Researcher: The target is a NUDIX hydrolase from Caenispirillum, possibly just one domain of it. The site mixes greasy side chains with charged ones, so how does a small helical binder cover the first without stranding the second away from water?

The target sequence is: MAKKKTGKDRQCAAIPYVVRDGEVQVMLLTSRGTGRWIIPKGWVKKKHTPAEMAALEAFEEGGVVGDVTPRPIGLYDYNKILNSGAIKPLTVDVYGLRVRFECLDWPERHERKRVWVTPEEAALMVAEPELADLFRRFCKIERKARAAYQGAFVPSPAAGKMRVSPATA

The 63-residue starting binder is: MSSDKQFLKILELILKRMEKSMSPESIKSFIESFKKYGSKNERLKAILSRLNKIYKLIEMKKE

Here is the predicted structure of the unmutated complex.
């Protein structure tokens, strides 16, 4: 059933996020061509890991800097419509990026709008079904990623306290 | 340890981008953002020092 999406035409992307007052917010950008709501993304480069490229794209496109997950948290497909009218399917590997700080200026600041919304709002704003689904599951995924954190606090089944974590380890 | 190591590597990639193509205004803005963050994290003081050196070099090229 699933056609082989063998690793040709692949991109990497980041979902930048913050946790404020116990609530998760994620960042979306407008695409440069169509103005649709997307996440920061770009092509995988030979000299960098996909996670590193996703983090760099988040800075270049959206002016955010933070900690990127070592592995993808999900993926989605989308169709790029070429100038010829031909359709090119692409697969995007998605990483979580916990924002440490936001820049006042960045390379694409004047080319894209940037918004912070809840994951549920983001799911309604993006066009790709798998990306919307990833946003709907995002809070669960983020909690699991933080549970792998080594440090002074690890969430437990006994509903440990929800505290700001300094970083994933 | 390992999360700070990855974060520092990402900062190095950003520093290279800044040296090549960002305006002095953008670099100054990044430094101000980073100073607020870096003053809360002693491990990042070396990165801040390097950021200031990059800024000074670009300022000197302006005439």
């Amino acid at each position: 059933m699933a056609k082989k999406k063998t690793g040709k035409d692949r991109q990497c992307a980041a979902i930048p996020y913050v946790v404020r007052d116990g609530e998760v917010q994620v960042m979306l950008l407008t695409s440069r061509g169509t103005g649709r709501w997307i996440i920061p993304k770009g092509w995988v480069k030979k000299k960098h890991t996909p996670a590193e490229m996703a983090a760099l794209e988040a800075f270049e496109e959206g002016g955010v800097v933070g900690d990127v997950t070592p592995r993808p948290i999900g993926l989605y497909d989308y169709n790029k419509i070429l100038n010829s009218g031909a359709i090119k399917p692409l697969t995007v590997d998605v990483y979580g990026l916990r924002v440490r700080f936001e820049c006042l200026d960045w390379p694409e600041r004047h080319e894209r709008k940037r918004v912070w919304v809840t994951p549920e709002e983001a799911a309604l704003m993006v066009a790709e079904p798998e990306l919307a689904d990833l946003f709907r599951r995002f809070c669960k995924i983020e909690r699991k990623a933080r549970a792998a954190y080594q440090g002074a606090f690890v969430p437990s089944p006994a509903a440990g306290k929800m505290r700001v974590s300094p970083a994933t380890a | 340890m390992s999360s700070d190591k990855q974060f520092l590597k990402i900062l190095e990639l950003i520093l290279k981008r800044m040296e090549k193509s960002m305006s002095p205004e953008s670099i100054k803005s990044f430094i101000e953002s980073f100073k607020k963050y870096g003053s809360k994290n002693e491990r990042l003081k070396a990165i801040l020092s390097r950021l200031n050196k990059i800024y000074k070099l670009i300022e000197m090229k302006k005439e």

Modeller: Every structure and binding outcome here is computed, with none measured. Initially, the binder's first helix lies across target Leu56, Phe59 and Val65, with salt bridges to Glu52, Glu60 and Arg100. Its second helix covers target Phe101 and reaches the loop around Asp105.

Researcher: Do Ser2 to Tyr, Ile14 to Leu, Ser33 to Ala and Phe34 to Met together weaken or strengthen the association?

Modeller: They are predicted to strengthen it, making this the working design. Leu14 keeps isoleucine's contacts with target Phe59 and Val65 and adds Leu56. Ala33 adds target Cys103 alongside Phe101, Met34 stays against Phe101, and Tyr2 finds no lasting partner. Fuller nonpolar coverage may explain the gain, though no single substitution can take the credit.

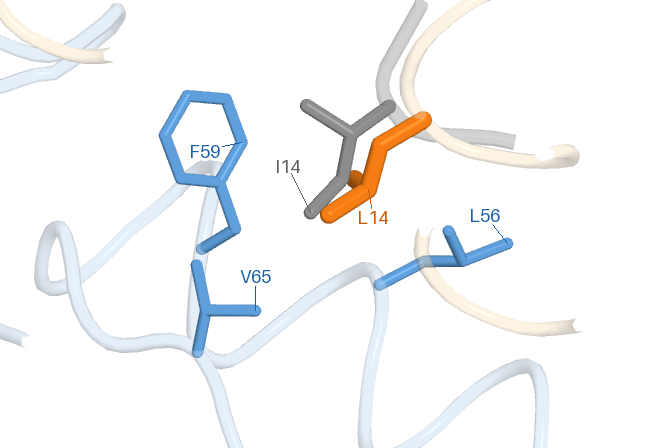
Ile14 to Leu near target Leu56, Phe59 and Val65, with the old side chain gray, the new one orange and target residues blue. Only one of the repeated predictions is pictured each time, with dashes for its possible hydrogen bonds; only those that persist from model to model count as bonds in the text.

Researcher: Is the target held more firmly with Phe7 to His, Lys9 to Val, Arg17 to Ala and Ser29 to Arg?

Modeller: No, far less firmly in the prediction, and the binder shifts. His7 leaves phenylalanine's seat on target Val65, Arg100 and Phe101 for Phe153. Val9 and Ala17 cannot keep the salt bridges to target Glu52 and Glu60, and Arg29 loses serine's hydrogen bonds to the target backbone. Too much changes to isolate a cause.

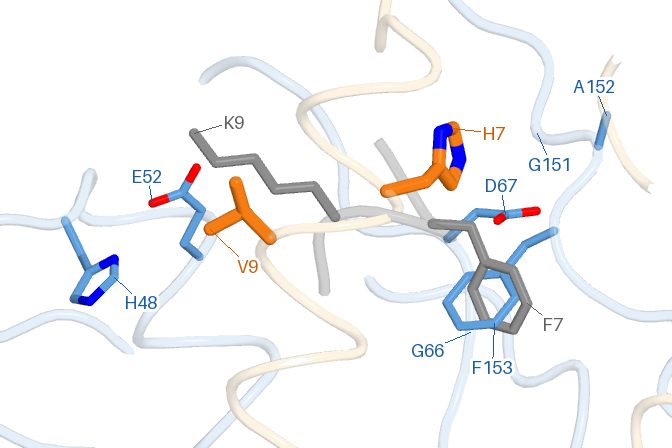
Phe7 to His and Lys9 to Val, with target residues including His48, Glu52 and Phe153.

Researcher: True or false: Leu14 to Met with Glu25 to Pro binds less tightly than the working design.

Modeller: True, as modelled. Met14 retains target Phe59 and Val65 but loses Leu56, so branched leucine may fill this spot better. Pro25 only grazes target Asp105, as glutamate does, but proline could also disturb the second helix.

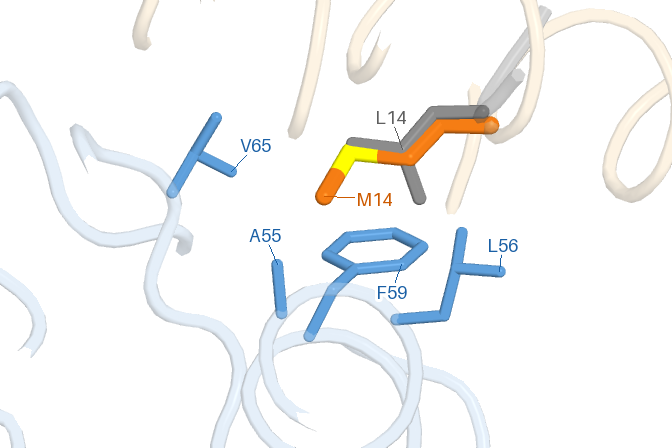
Leu14 to Met, with target Ala55, Leu56, Phe59 and Val65.

Researcher: Estimate whether Met1 to Gln with Leu44 to Ile improves, impairs or maintains binding.

Modeller: It likely improves predicted binding, and both substitutions carry forward. Position 1 has no stable contact either way, and Ile44, in the third helix, gains only a glancing touch on target Arg100. The contacts don't explain the gain.

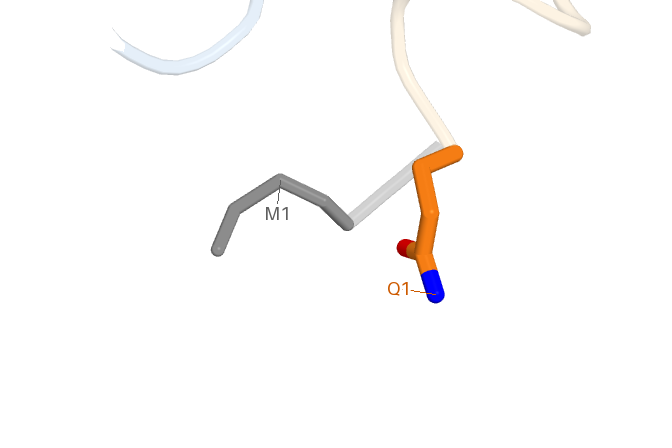
Met1 to Gln, with the old binder overlaid on the new pose and no target residue near enough to draw.

Researcher: Is binding lost with Leu13 to Asn, Arg17 to Thr, Ala33 to Leu and Tyr37 to Trp?

Modeller: Yes, predicted binding declines steeply, leaving no reliable bound arrangement. In the working design, Leu13 and Arg17 both meet target Leu56, while Ala33 and Tyr37 flank Phe101. Polar replacements on one helix and bulkier ones on the other could each hurt.

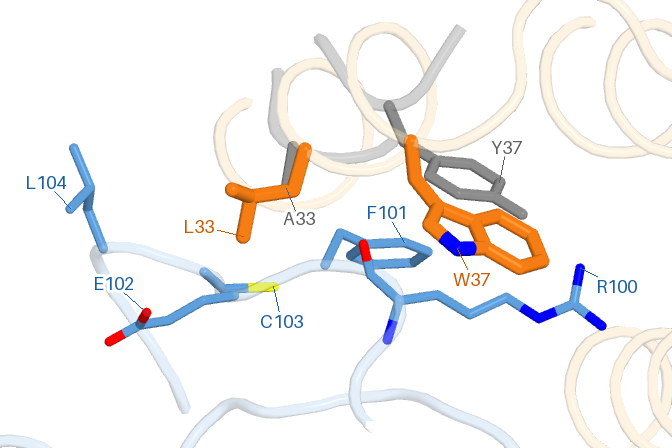
Tyr37 to Trp and Ala33 to Leu, overlaid on the earlier pose near target Arg100, Phe101 and Cys103.

Researcher: How would you characterise the impact of Ser29 to Tyr and Ile44 to Glu on the bound state?

Modeller: The modelled bound state is strongly destabilised. Ser29 hydrogen-bonds to the backbone of target Leu104 and Asp105, whereas Tyr29 merely rests against them. A short side chain probably places its hydroxyl where tyrosine cannot. Glu44 loses the faint touch on target Arg100, and its charge might also unsettle the binder's fold.

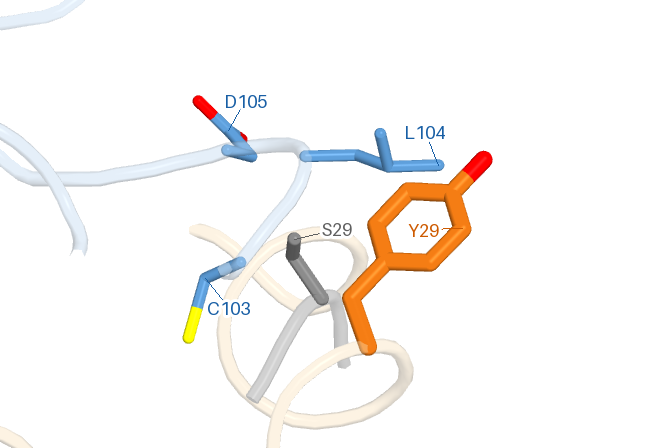
Ser29 to Tyr, with target Cys103, Leu104 and Asp105.

Researcher: Does Arg17 to Met with Ile44 to Leu weaken or strengthen the association?

Modeller: It weakens the predicted association. Met17 still meets target Leu56 and adds Phe59, but gives up the salt bridge to Glu60. Leu44 loses touch with the target and undoes part of an earlier favourable pair, so the salt bridge need not be the cause.

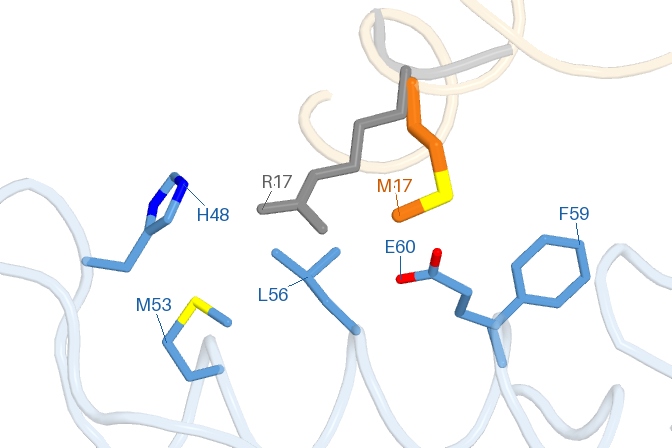
Arg17 to Met, with target residues including Leu56, Phe59 and Glu60.

Researcher: Do Asp4 to Arg, Phe7 to Tyr, Leu11 to Ile and Ile44 to Val leave the target more firmly bound?

Modeller: No, the computed hold is much looser. Arg4 replaces the salt-bridge partner of target Arg100 with a like charge, a plausible culprit. Tyr7 loses target Phe101, Ile11 stays as marginal as leucine, and Val44 leaves the interface. Binder Gln6 also loses its hydrogen bond to the backbone of target Val68.

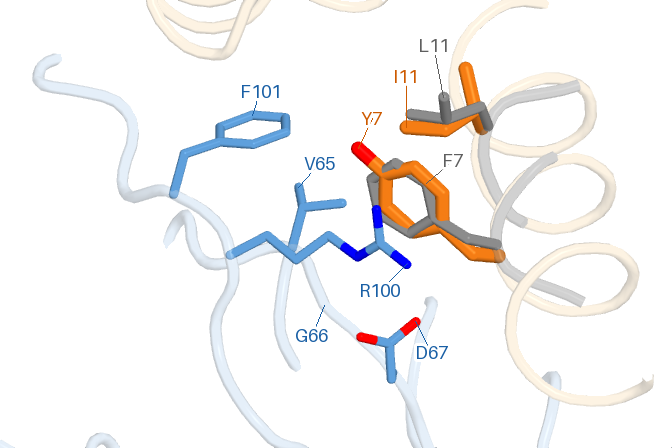
Phe7 to Tyr and Leu11 to Ile, with target residues including Val65, Arg100 and Phe101.

Researcher: True or false: Phe7 to Tyr with Ser26 to Val binds less tightly than the working design.

Modeller: False; it is predicted to bind more tightly and becomes the working design. Where serine skims target Asp105, Trp106 and Pro107, Val26 sits against all three and Phe59, apparently filling a largely nonpolar corner. Tyr7 drops target Gly66 but keeps Val65, Arg100 and Phe101, so tyrosine alone probably doesn't explain the previous loss.

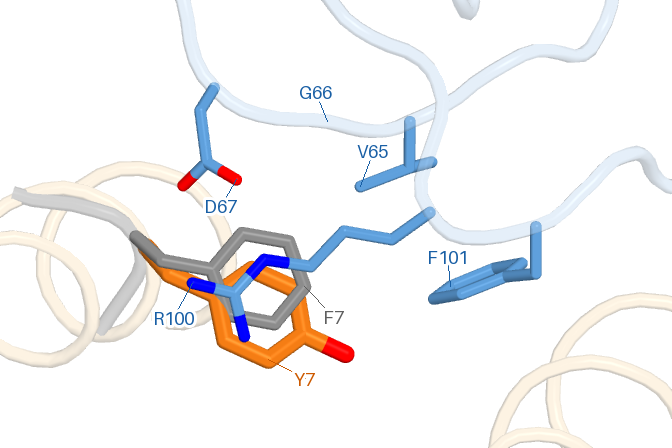
Phe7 to Tyr, with target Val65, Gly66, Asp67, Arg100 and Phe101.

Researcher: What is your estimate for Ser3 to Asn with Glu42 to Pro?

Modeller: It likely maintains predicted binding, so the working design stays. Asn3 loses a hydrogen bond from the binder's backbone to target Arg100 and only brushes Arg100 and Asp67, suggesting that bond matters little. Position 42 is off the interface with either residue.

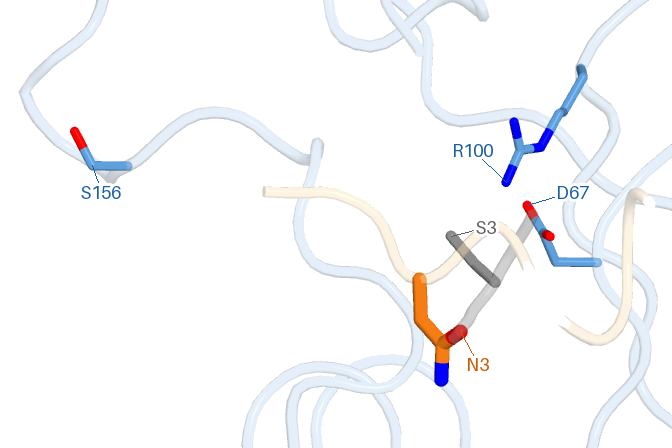
Ser3 to Asn, with target Asp67, Arg100 and Ser156.

Researcher: Is binding lost with Tyr2 to Ile and Tyr37 to Phe?

Modeller: No, it's preserved in the prediction, and neither is adopted. Ile2 gives up the contact Tyr2 now makes with target Pro155. Phe37 covers target Arg100 and Phe101 as tyrosine does, so the hydroxyl seems dispensable.

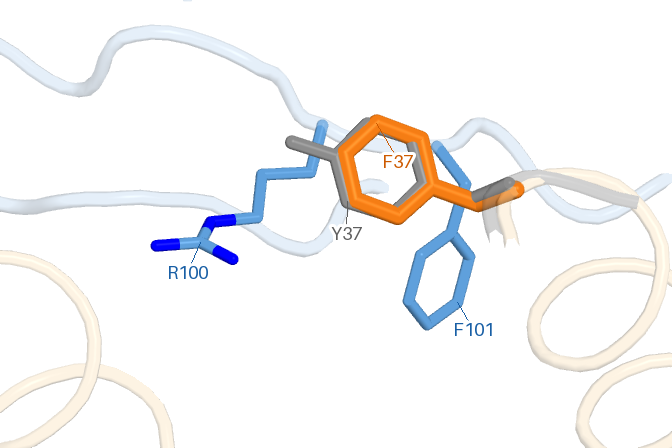
Tyr37 to Phe, with target Arg100 and Phe101.

Researcher: How do Gln6 to Met, Leu14 to Met, Arg17 to His and Val26 to Ala affect the bound state?

Modeller: It is severely destabilised in the model, with no trustworthy placement of the binder. Met6 cannot copy glutamine's hydrogen bond to target Val68, and Ala26 offers less surface to the corner by Trp106. Leu14's fit against target Leu56 and Arg17's bridge to Glu60 are also at stake, so the cause is unresolved.

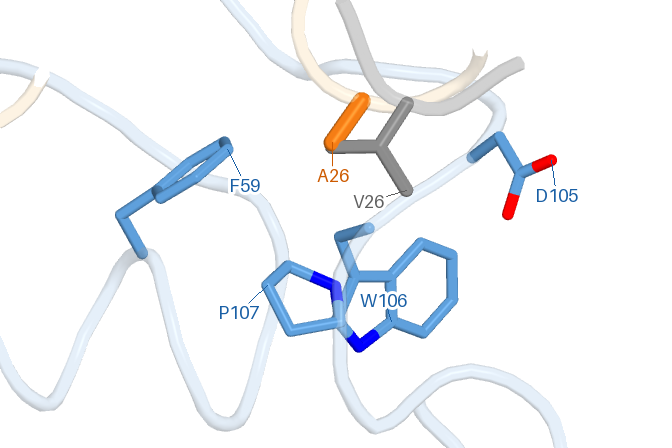
Val26 to Ala, overlaid on the earlier pose near target Phe59, Asp105, Trp106 and Pro107.

Researcher: Does Lys9 to Arg with Leu14 to Asn weaken or strengthen the association?

Modeller: It greatly weakens the predicted association, and no convincing complex emerges. Arg9 retains the charge that pairs lysine with target Glu52. Asn14 is the likelier cause, since it would put a polar amide against target Leu56, Phe59 and Val65, whose side chains offer no hydrogen bonds.

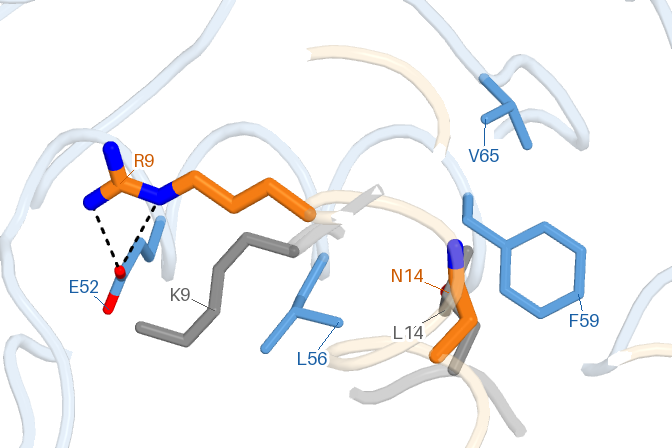
Leu14 to Asn and Lys9 to Arg, with target Glu52, Leu56, Phe59 and Val65.

Researcher: Is the target bound more firmly with Glu25 to Ser and Val26 to Ile?

Modeller: No, about as firmly by prediction, so the working design stands. Ser25 turns a fleeting contact with target Asp105 into a hydrogen bond. Ile26 keeps target Asp105, Trp106 and Pro107 but loses Phe59. The effects may cancel, or both may be small.

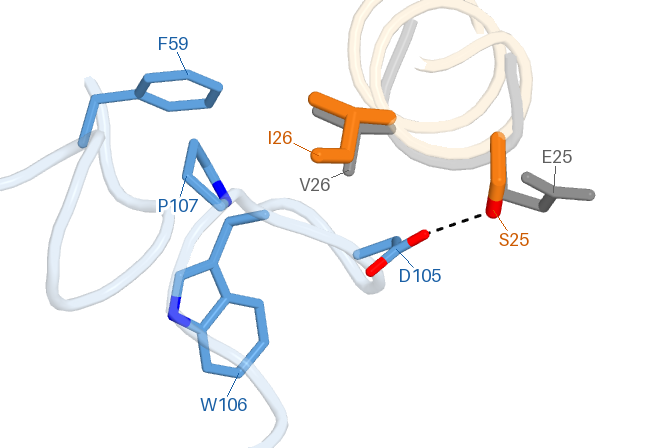
Val26 to Ile and Glu25 to Ser, with target Phe59, Asp105, Trp106 and Pro107.

Researcher: True or false: Arg17 to Lys with Tyr37 to Val binds less tightly than the working design.

Modeller: False; predicted binding is roughly equal, and neither is kept. Lys17 loses both target Leu56 and the bridge to Glu60, while Val37 keeps Phe101 but not Arg100. Neither that salt bridge nor a ring at 37 appears essential.

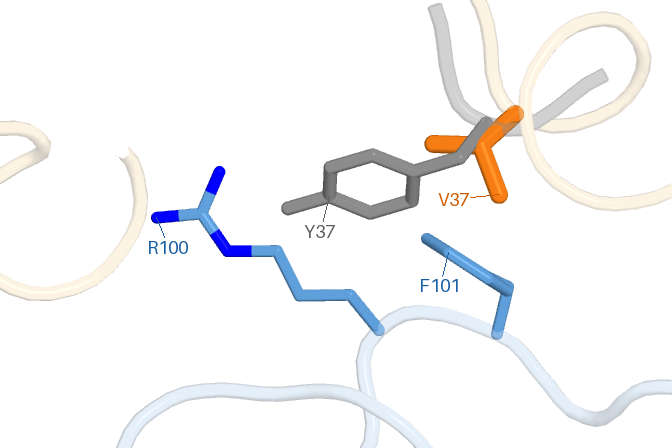
Tyr37 to Val, with target Arg100 and Phe101.

Researcher: Would you expect Leu14 to Tyr with Tyr37 to Gln to improve, impair or maintain binding?

Modeller: It likely impairs predicted binding. Tyr14 keeps leucine's partners and adds a hydrogen bond to the backbone of target Ala55, while Gln37 still meets Arg100 and Phe101. However, binder Gln6 loses its bond to target Val68, and binder Tyr7 loses Phe101. The larger ring at 14 may nudge the first helix out of place.

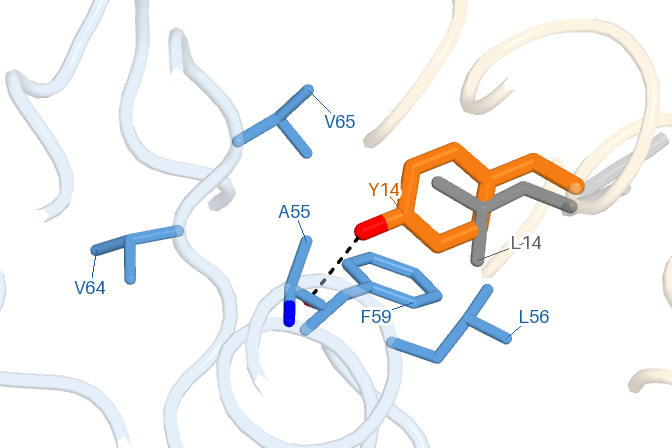
Leu14 to Tyr, with target residues including Ala55, Leu56, Phe59 and Val65.

Researcher: Is binding lost with Arg17 to His and Tyr37 to His?

Modeller: No, computed binding is preserved, with no gain to carry forward. His17 loses arginine's contacts with target Leu56 and Glu60. His37 keeps target Arg100 and Phe101 and adds a hydrogen bond to the Arg100 backbone. Both positions again look tolerant.

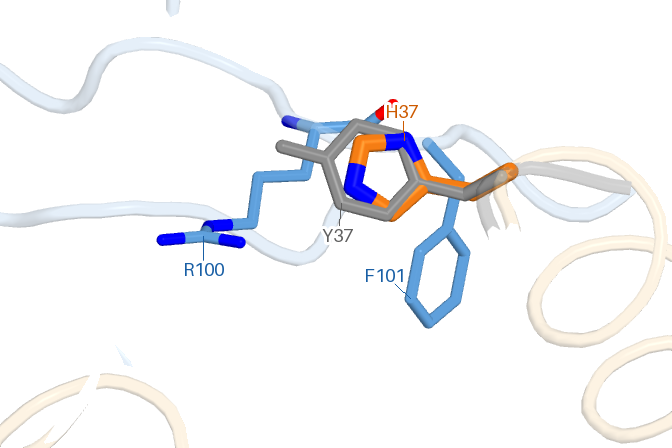
Tyr37 to His, with target Arg100 and Phe101.

Researcher: Which design comes out best overall?

Modeller: The one carrying Gln1, Tyr2, Tyr7, Leu14, Val26, Ala33, Met34 and Ile44. Its modelled interface is confident, and it is predicted to bind far better than the starting design.

Its sequence is: QYSDKQYLKILELLLKRMEKSMSPEVIKSFIEAMKKYGSKNERIKAILSRLNKIYKLIEMKKE

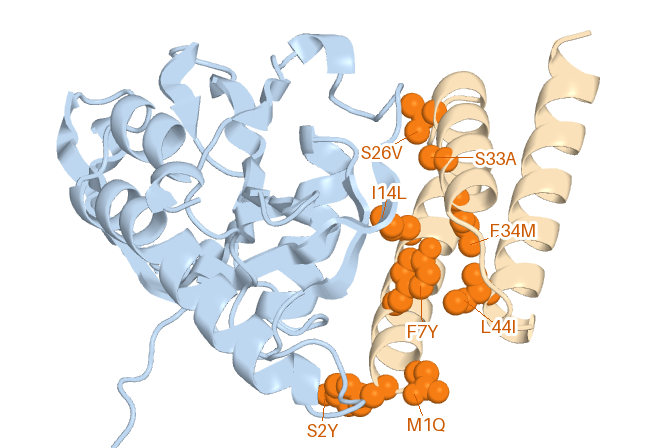
The final complex, with the target pale blue, the binder pale orange and side chains that differ from the start as orange spheres.

Researcher: What does this target want from a binder?

Modeller: The predictions favour well-fitted nonpolar coverage, although grouped substitutions make each preference an inference. That means leucine at binder position 14 against target Leu56, Phe59 and Val65, valine or isoleucine at 26 by Trp106 and Pro107, and tyrosine or phenylalanine at 7. Binder Phe30, Ala33 and Met34 complete the cover over target Phe101.

Around that core, they favour keeping binder Asp4 opposite target Arg100, Lys9 opposite Glu52, and Gln6 and Ser29 bonded to the target backbone. Positions 17 and 37 accept several side chains, and Ile44 is worth retaining despite its unclear role. They argue against polar or oversized residues at 14, bulk at 29 and positive charge at 4.